The binder covers a patch of Thalassospira lysozyme made up of a short strand, an exposed loop and neighbouring helices rich in acidic residues. Its own three helices all touch this surface. Every structure here is predicted, and every change in binding is a computational model's judgement of the interface, not a measurement.

Target: MAGQEDAVNNGENPRLTGGGAPVWLGPNPYSADIELDAVVVSEAGEEFIKDLEGYVSEPYKVDDVGNWTVGYGHELTQEEYDSGVYSFVSREFAETLFADDILIAKETVDRFIANNNPNISLSQSQYDALASLAFNSGYPGRFPKLSEAFAQGNHIGVANEFGDITNNGDQGLINRRNAEQALYLSEDYSGIP

Starting binder, the first parent: MSEKKYTLEELQELASKVRRAYFRRYLAEEDDDENSPGSLKRSLEDDPEMKEFFAILREYFQQ

Predicted complex (target, then binder):
Amino acid sequence: MAGQEDAVNNGENPRLTGGGAPVWLGPNPYSADIELDAVVVSEAGEEFIKDLEGYVSEPYKVDDVGNWTVGYGHELTQEEYDSGVYSFVSREFAETLFADDILIAKETVDRFIANNNPNISLSQSQYDALASLAFNSGYPGRFPKLSEAFAQGNHIGVANEFGDITNNGDQGLINRRNAEQALYLSEDYSGIP
Amino acid sequence: MSEKKYTLEELQELASKVRRAYFRRYLAEEDDDENSPGSLKRSLEDDPEMKEFFAILREYFQQ
């Protein structure tokens, strides 16, 4: 029926050249839940993430060893901070930075799905919850128990493993992980677990 | 010292474009996702051209 032409990268993608495996055939094109390349973070998911991050107009450090942060959770390198270019960030410019950071989070989640369970069935709220985790804590695949549950299609297991990603019990992260669990399991975009 | 040519907003737009271009190049490189947690930010911090760009902007602002 439908072709798979858009996902093929014949022999020129070295990450897919494992011996004997088909090169880049892409995920199942008839998945009923989502198409990986078509999925975006929803508007509700973006608002959920912005509410969790809050808006800050001048750079601050999250903790003594954290990075400078401004806008809606936008992290700065030391050179960016030292340059003074981000010394004041309007709400409007914070939206621009957020849009860029959401694209990074999307690409990060899409890579995690492709690497761990390309045929998984995800709701929009489950995708948005993974995007919120990636936005805050980076590539989800670096958490072994979360990755294992995801590979098994064990959605309750995935949500439960959010609770382990708290940087040794940081209360702000505990609250955030609880909100993301509620989003993943119950479509609760309120940010109040 | 010369007068500043650019507003803060214009420099923010330039910095955003530079960072966005760097990000697109970085994503085109094929990394092992399991071995690259947080690697974009670290890559930005270690890149000599990005360091030079923001050092130039720093001198511009501190005139």

The first mutant is E30D/D33E, in the binder's loop. Glu30 has no steady contact, while Asp33 forms a salt bridge with target Arg111. On this prediction, the pair would make binding no different. The bridge goes, but the binder shifts and its N-terminal end meets target Pro22, which may compensate.

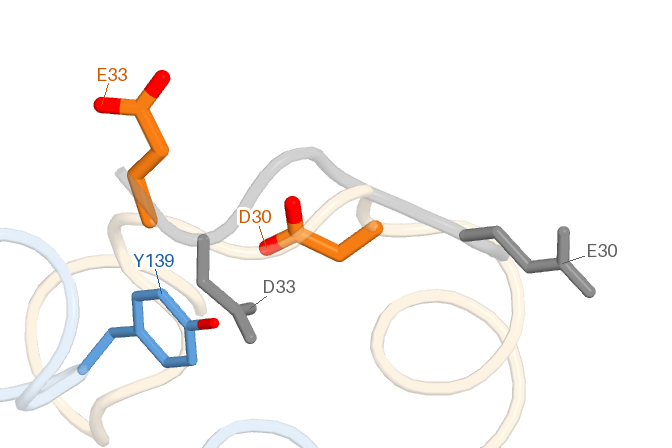
D33E and E30D near target Tyr139, with old side chains gray, new ones orange and target residues blue. Throughout, dashed lines are the polar contacts of just the one model drawn; the discussion ignores those that don't recur across predictions.

A15I/R19I alters helix 1, where Ala15 grazes target Val85 and Tyr86, and Arg19 lies against target His74 and pairs with Glu80. If tested, it should come out behind the parent. Ile15 rests on target Val85, but Ile19 hardly reaches Glu80. The lost salt bridge is the likely cost.

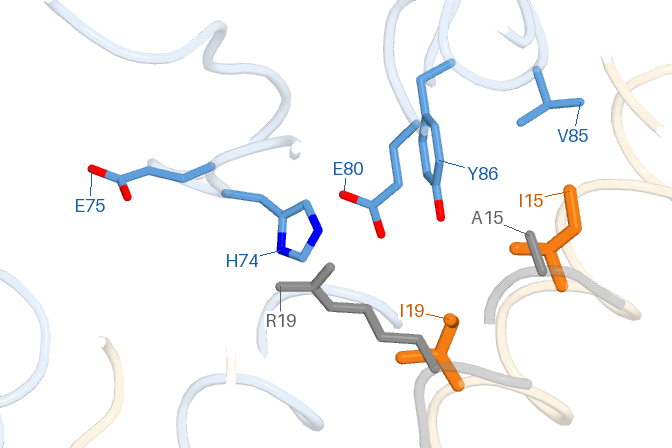
R19I and A15I with target His74, Glu80, Val85 and Tyr86.

Q12K/A15E replaces the same alanine and Gln12, which hydrogen-bonds to the target backbone at Val85 and Phe88 and touches Phe93. This mutant is predicted to perform far worse than the parent. No reliable pose emerges, so blaming the loss of glutamine's hydrogen bonds is only an inference.

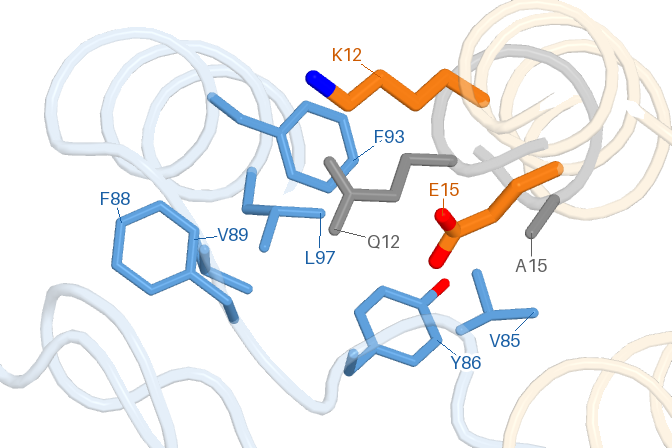
Q12K and A15E laid onto the parent's pose, near target Val85, Phe88 and Phe93.

In K41T/F61V, helix 2 gives up a lysine hydrogen-bonded to target Asn67, and helix 3 a phenylalanine lying on target Gly84 and Val85. With these changes, the modelled binder grips better. In a shifted pose, Thr41 meets target Thr77, Val61 keeps the ring's partners, and binder Ser16 gains a backbone hydrogen bond to target Tyr86. Smaller side chains may seat the helices better, though neither change is isolated. This becomes the parent.

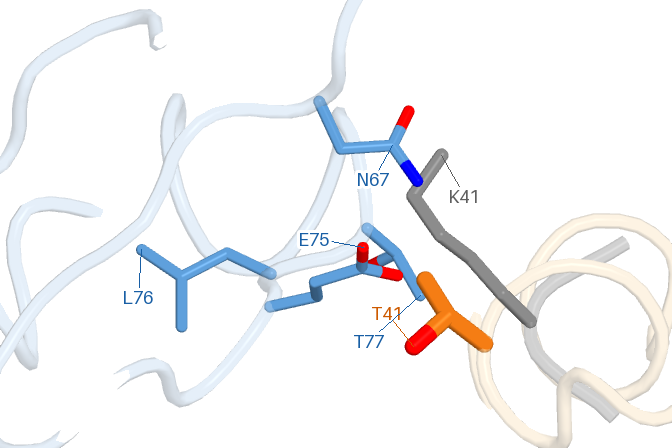
K41T with target Asn67, Glu75, Leu76 and Thr77.

L8Y/L57F exchanges leucines in helices 1 and 3 that both touch target Val85. The prediction is weaker binding. Both rings keep that contact and Tyr8 adds hydrogen bonds to the target loop's backbone, but the binder moves and Gln12 and Ser16 lose target Tyr86. The rings may be too bulky here.

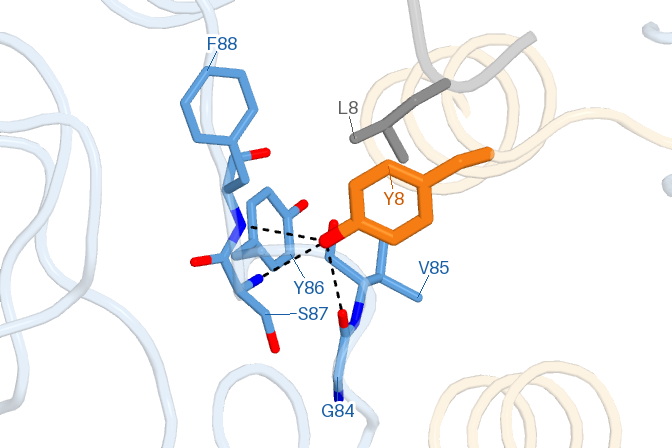
L8Y beside the target loop from Gly84 to Phe88.

Y6M/A21M affects N-terminal Tyr6, which contacts target Gly20 to Pro22, and Ala21 of helix 1, which touches target Pro29. In a test, it would be expected to finish level with the parent. Met6 drops a hydrogen bond to target Gly20 while Met21 reaches target Trp24, plausibly an even trade.

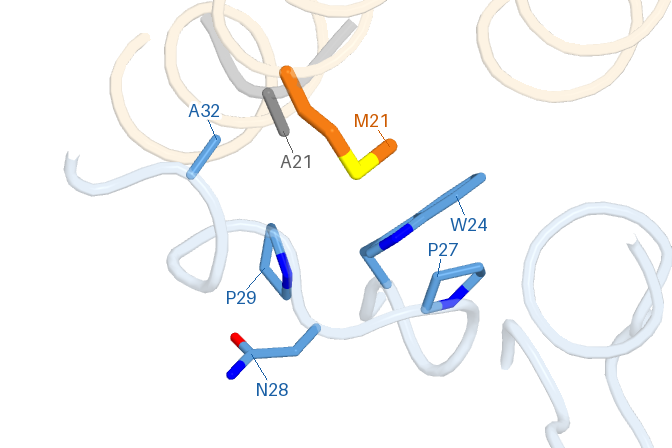
A21M with target Trp24 and Pro29.

E45R/V61I changes Glu45 of helix 2, which touches target Thr77 near the like-charged Glu79, and Val61, on target Gly84 and Val85. Its computed performance is on par with the parent's. Arg45 keeps target Thr77 and removes the repulsion, while Ile61 retains only target Val85. The effects may be small or may cancel.

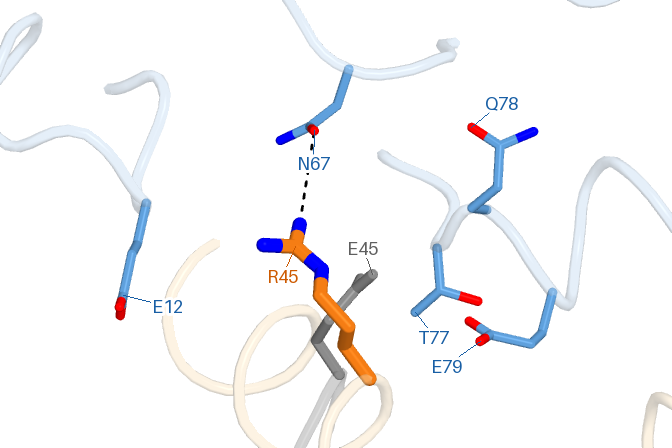
E45R with target Asn67, Thr77 and Glu79.

L8N/V18Y falls in helix 1, where Leu8 leans on target Val85 and Val18 has no steady partner. The binder is predicted to grip far less well. Asn8 only brushes the target loop, and Tyr18 finds no lasting contact. Losing hydrophobic cover on target Val85 probably hurts, although Tyr18 could also disturb the binder's fold.

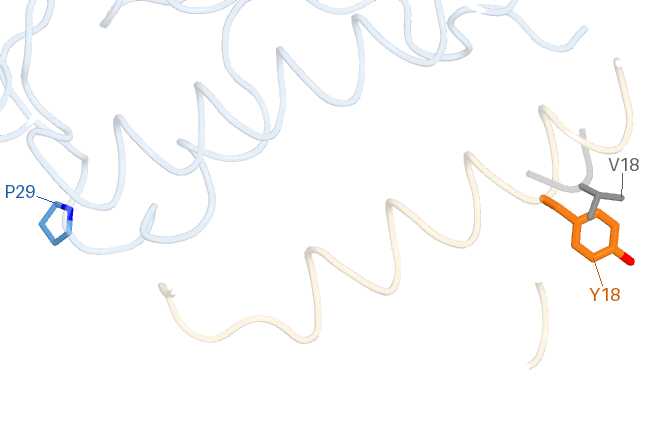
V18Y near target Pro29.

L44Q/E49F replaces Leu44 of helix 2, which grazes target Thr77, and Glu49 of helix 3, which touches target Gly3. As modelled, binding would be about the same. Gln44 hydrogen-bonds to target Glu80 and Phe49 makes no steady contact. Helix 1 gains a salt bridge to target Asp101 but loses contacts with Val85 and Tyr86, apparently in balance.

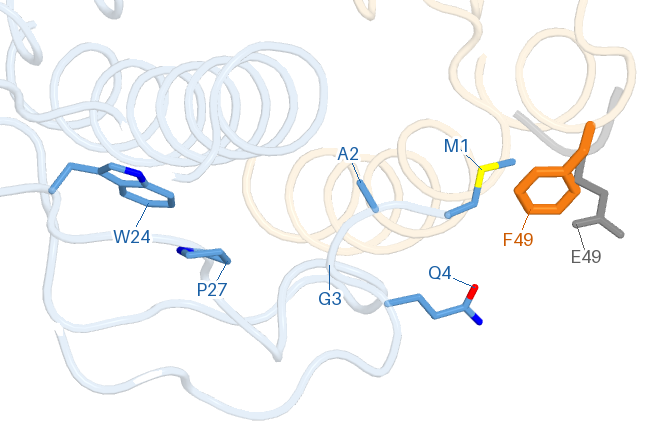
E49F near target Gly3, Gln4 and Trp24.

Q12L/I56F changes Gln12, bonded to the target loop's backbone, and Ile56 of helix 3, which rests on target Leu16. It is expected to come out far behind the parent. Leu12 fits against target Val85, Tyr86, Val89 and Phe93, while Phe56 loses its contact. Hydrophobic packing seems a poor substitute for glutamine's hydrogen bonds.

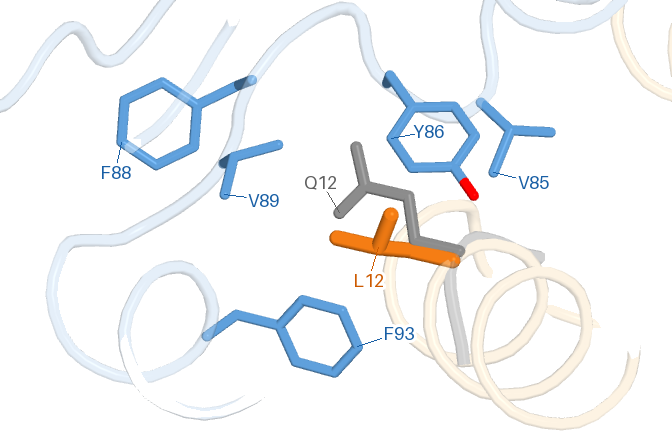
Q12L with target Val85, Tyr86, Phe88, Val89 and Phe93.

S36T/L44V alters light contacts: loop residue Ser36 with target Arg111, and Leu44 with target Thr77. In the model, this mutant performs worse than the parent. Neither new residue holds a contact, and binder Leu40 leaves target Ile104. Valine, branched close to the backbone, may unsettle helix 2.

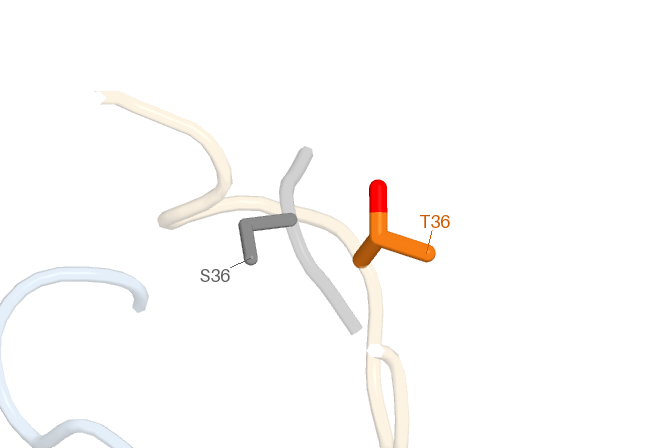
S36T, with no target residue close enough to draw.

K51I/Y60S sits in helix 3, where Lys51 touches target Glu79 and Tyr60 touches target Leu16. The predicted grip is about the same. Ile51 still meets Glu79 and Ser60 has no steady partner, suggesting that neither the charge nor the ring is essential.

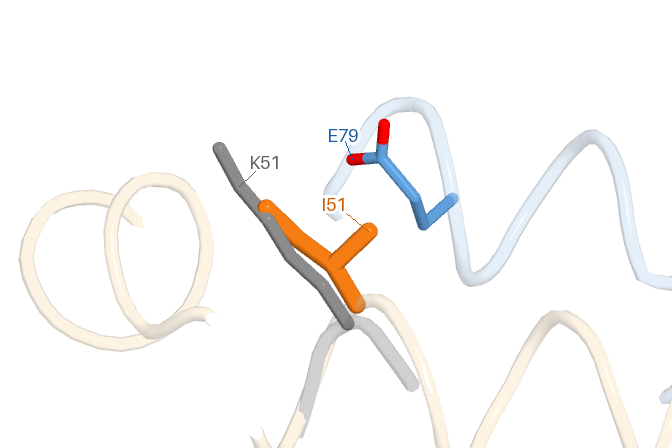
K51I beside target Glu79.

N35T/E45R changes loop residue Asn35, which has no steady contact, and Glu45, on target Thr77 near Glu79. On this prediction, binding would be stronger. Thr35 makes a backbone hydrogen bond to target Thr108 and also bonds to Arg111, while binder Asp32 and Asp33 bond to target Arg111 and Asn115, respectively. Arg45 stays on Thr77. Since E45R brings no gain alongside V61I, the anchored loop is the likelier cause, though charge relief may contribute. This becomes the parent.

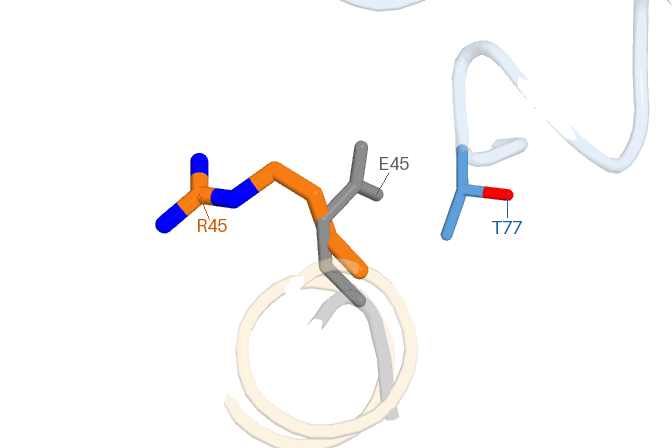
E45R beside target Thr77.

R20N/T41Y replaces Arg20 of helix 1, salt-bridged to target Asp100, and Thr41, now lying along target Glu75 to Thr77. If tested, it is expected to trail the parent. Asn20 hydrogen-bonds to Asp100 and Tyr41 to target Asn67, but the binder's loop loses bonds as the pose shifts. Lost charge pairing and added bulk are both plausible causes.

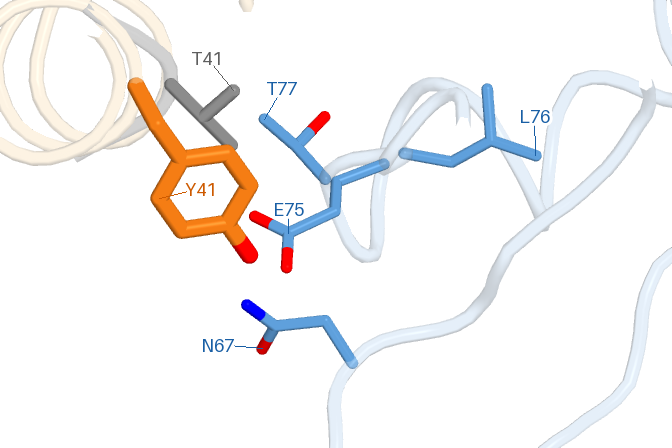
T41Y with target Asn67, Glu75, Leu76 and Thr77.

R20S/A28Y changes the same arginine on target Asp100, plus Ala28, which has no steady contact at the end of helix 1. Predicted performance is far below the parent's. Ser20 scarcely reaches Asp100 and Tyr28 finds no partner. This again points to the salt bridge, though the tyrosine's share is unknown.

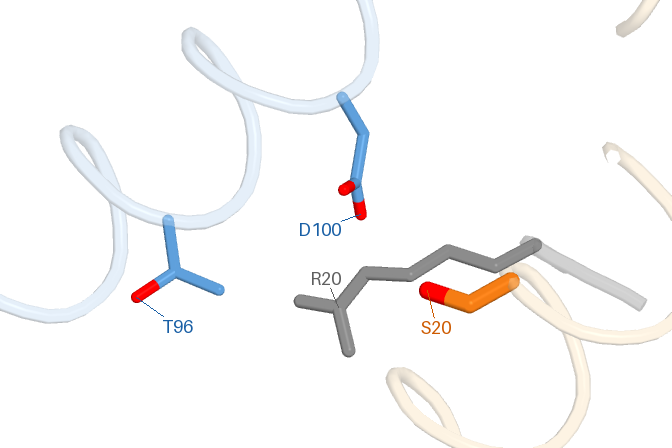
R20S with target Thr96 and Asp100.

T35Y/T41R swaps the threonine bonded to target Thr108 and Arg111 and the one along target Glu75 to Thr77. The modelled binder grips less well. Tyr35 only skims target Tyr139, and Arg41 target Ile104, Ala134 and Phe135. Both may be too large for the sites the threonines occupy.

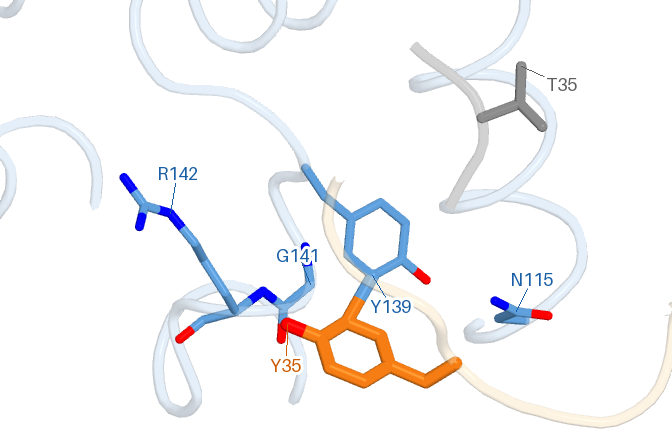
T35Y near target Asn115, Tyr139 and Arg142.

A28S/T35N alters Ala28, which lacks a partner, and returns Thr35, bonded to target Thr108 and Arg111, to asparagine. Binding is predicted to weaken. Asn35 keeps the backbone bond to Thr108 but loses Arg111, and binder Asp33 lets go of target Asn115. With Ser28 making no steady contact, this supports a role for threonine in holding the loop.

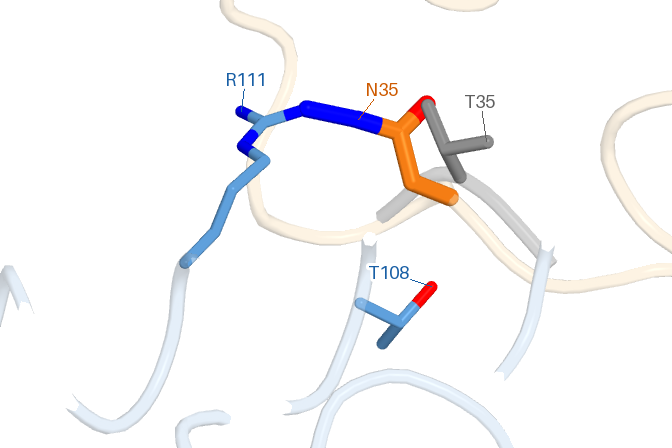
T35N with target Thr108 and Arg111.

L44T/K51H replaces Leu44, lightly touching target Thr77 and Glu80, and Lys51, against target Glu79. It is expected to finish far behind the parent. Thr44 keeps the light contacts and His51 adds a hydrogen bond to Glu79, so local contacts do not explain the drop. Elsewhere, binder Arg19 and Asp32 lose hydrogen bonds. Threonine, branched like valine, may disturb helix 2.

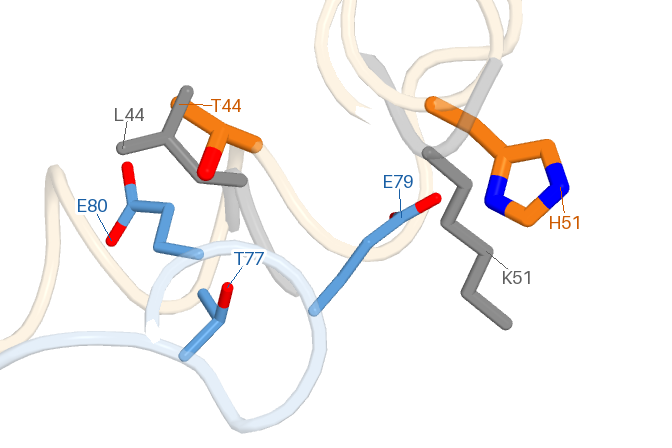
K51H and L44T with target Thr77, Glu79 and Glu80.

The best design carries N35T/K41T/E45R/F61V. It is predicted to bind far better than the starting binder, with a confidently modelled interface.

Final binder: MSEKKYTLEELQELASKVRRAYFRRYLAEEDDDETSPGSLTRSLRDDPEMKEFFAILREYVQQ

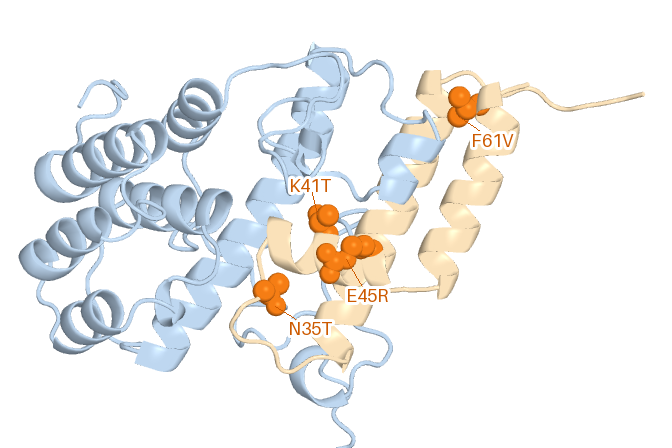
The final complex, with the target pale blue, the binder pale orange and side chains that differ from the start as orange spheres.

The predictions favor a binder that grasps the target's Val85 loop with glutamine at position 12, for hydrogen bonds to the backbone, and modest aliphatic side chains at 8, 57 and 61. Binder Arg19 and Arg20 answer the target's acidic Glu80 and Asp100, while binder Phe23 and Leu40, never varied, cover target Ile104. Threonine suits position 35, against target Thr108 and Arg111, and position 41, along the target strand. Arginine at 45 avoids a like charge near target Glu79, although its separate benefit is unproven.

The predictions disfavor replacing binder Gln12, removing the charge at 19 or 20, large side chains at 35 and 41, asparagine at 8, aromatic rings at 8 and 57 together, and valine or threonine at 44, where helix-friendly leucine and glutamine both serve. Every mutant carries a pair of changes, so each of these preferences remains an inference.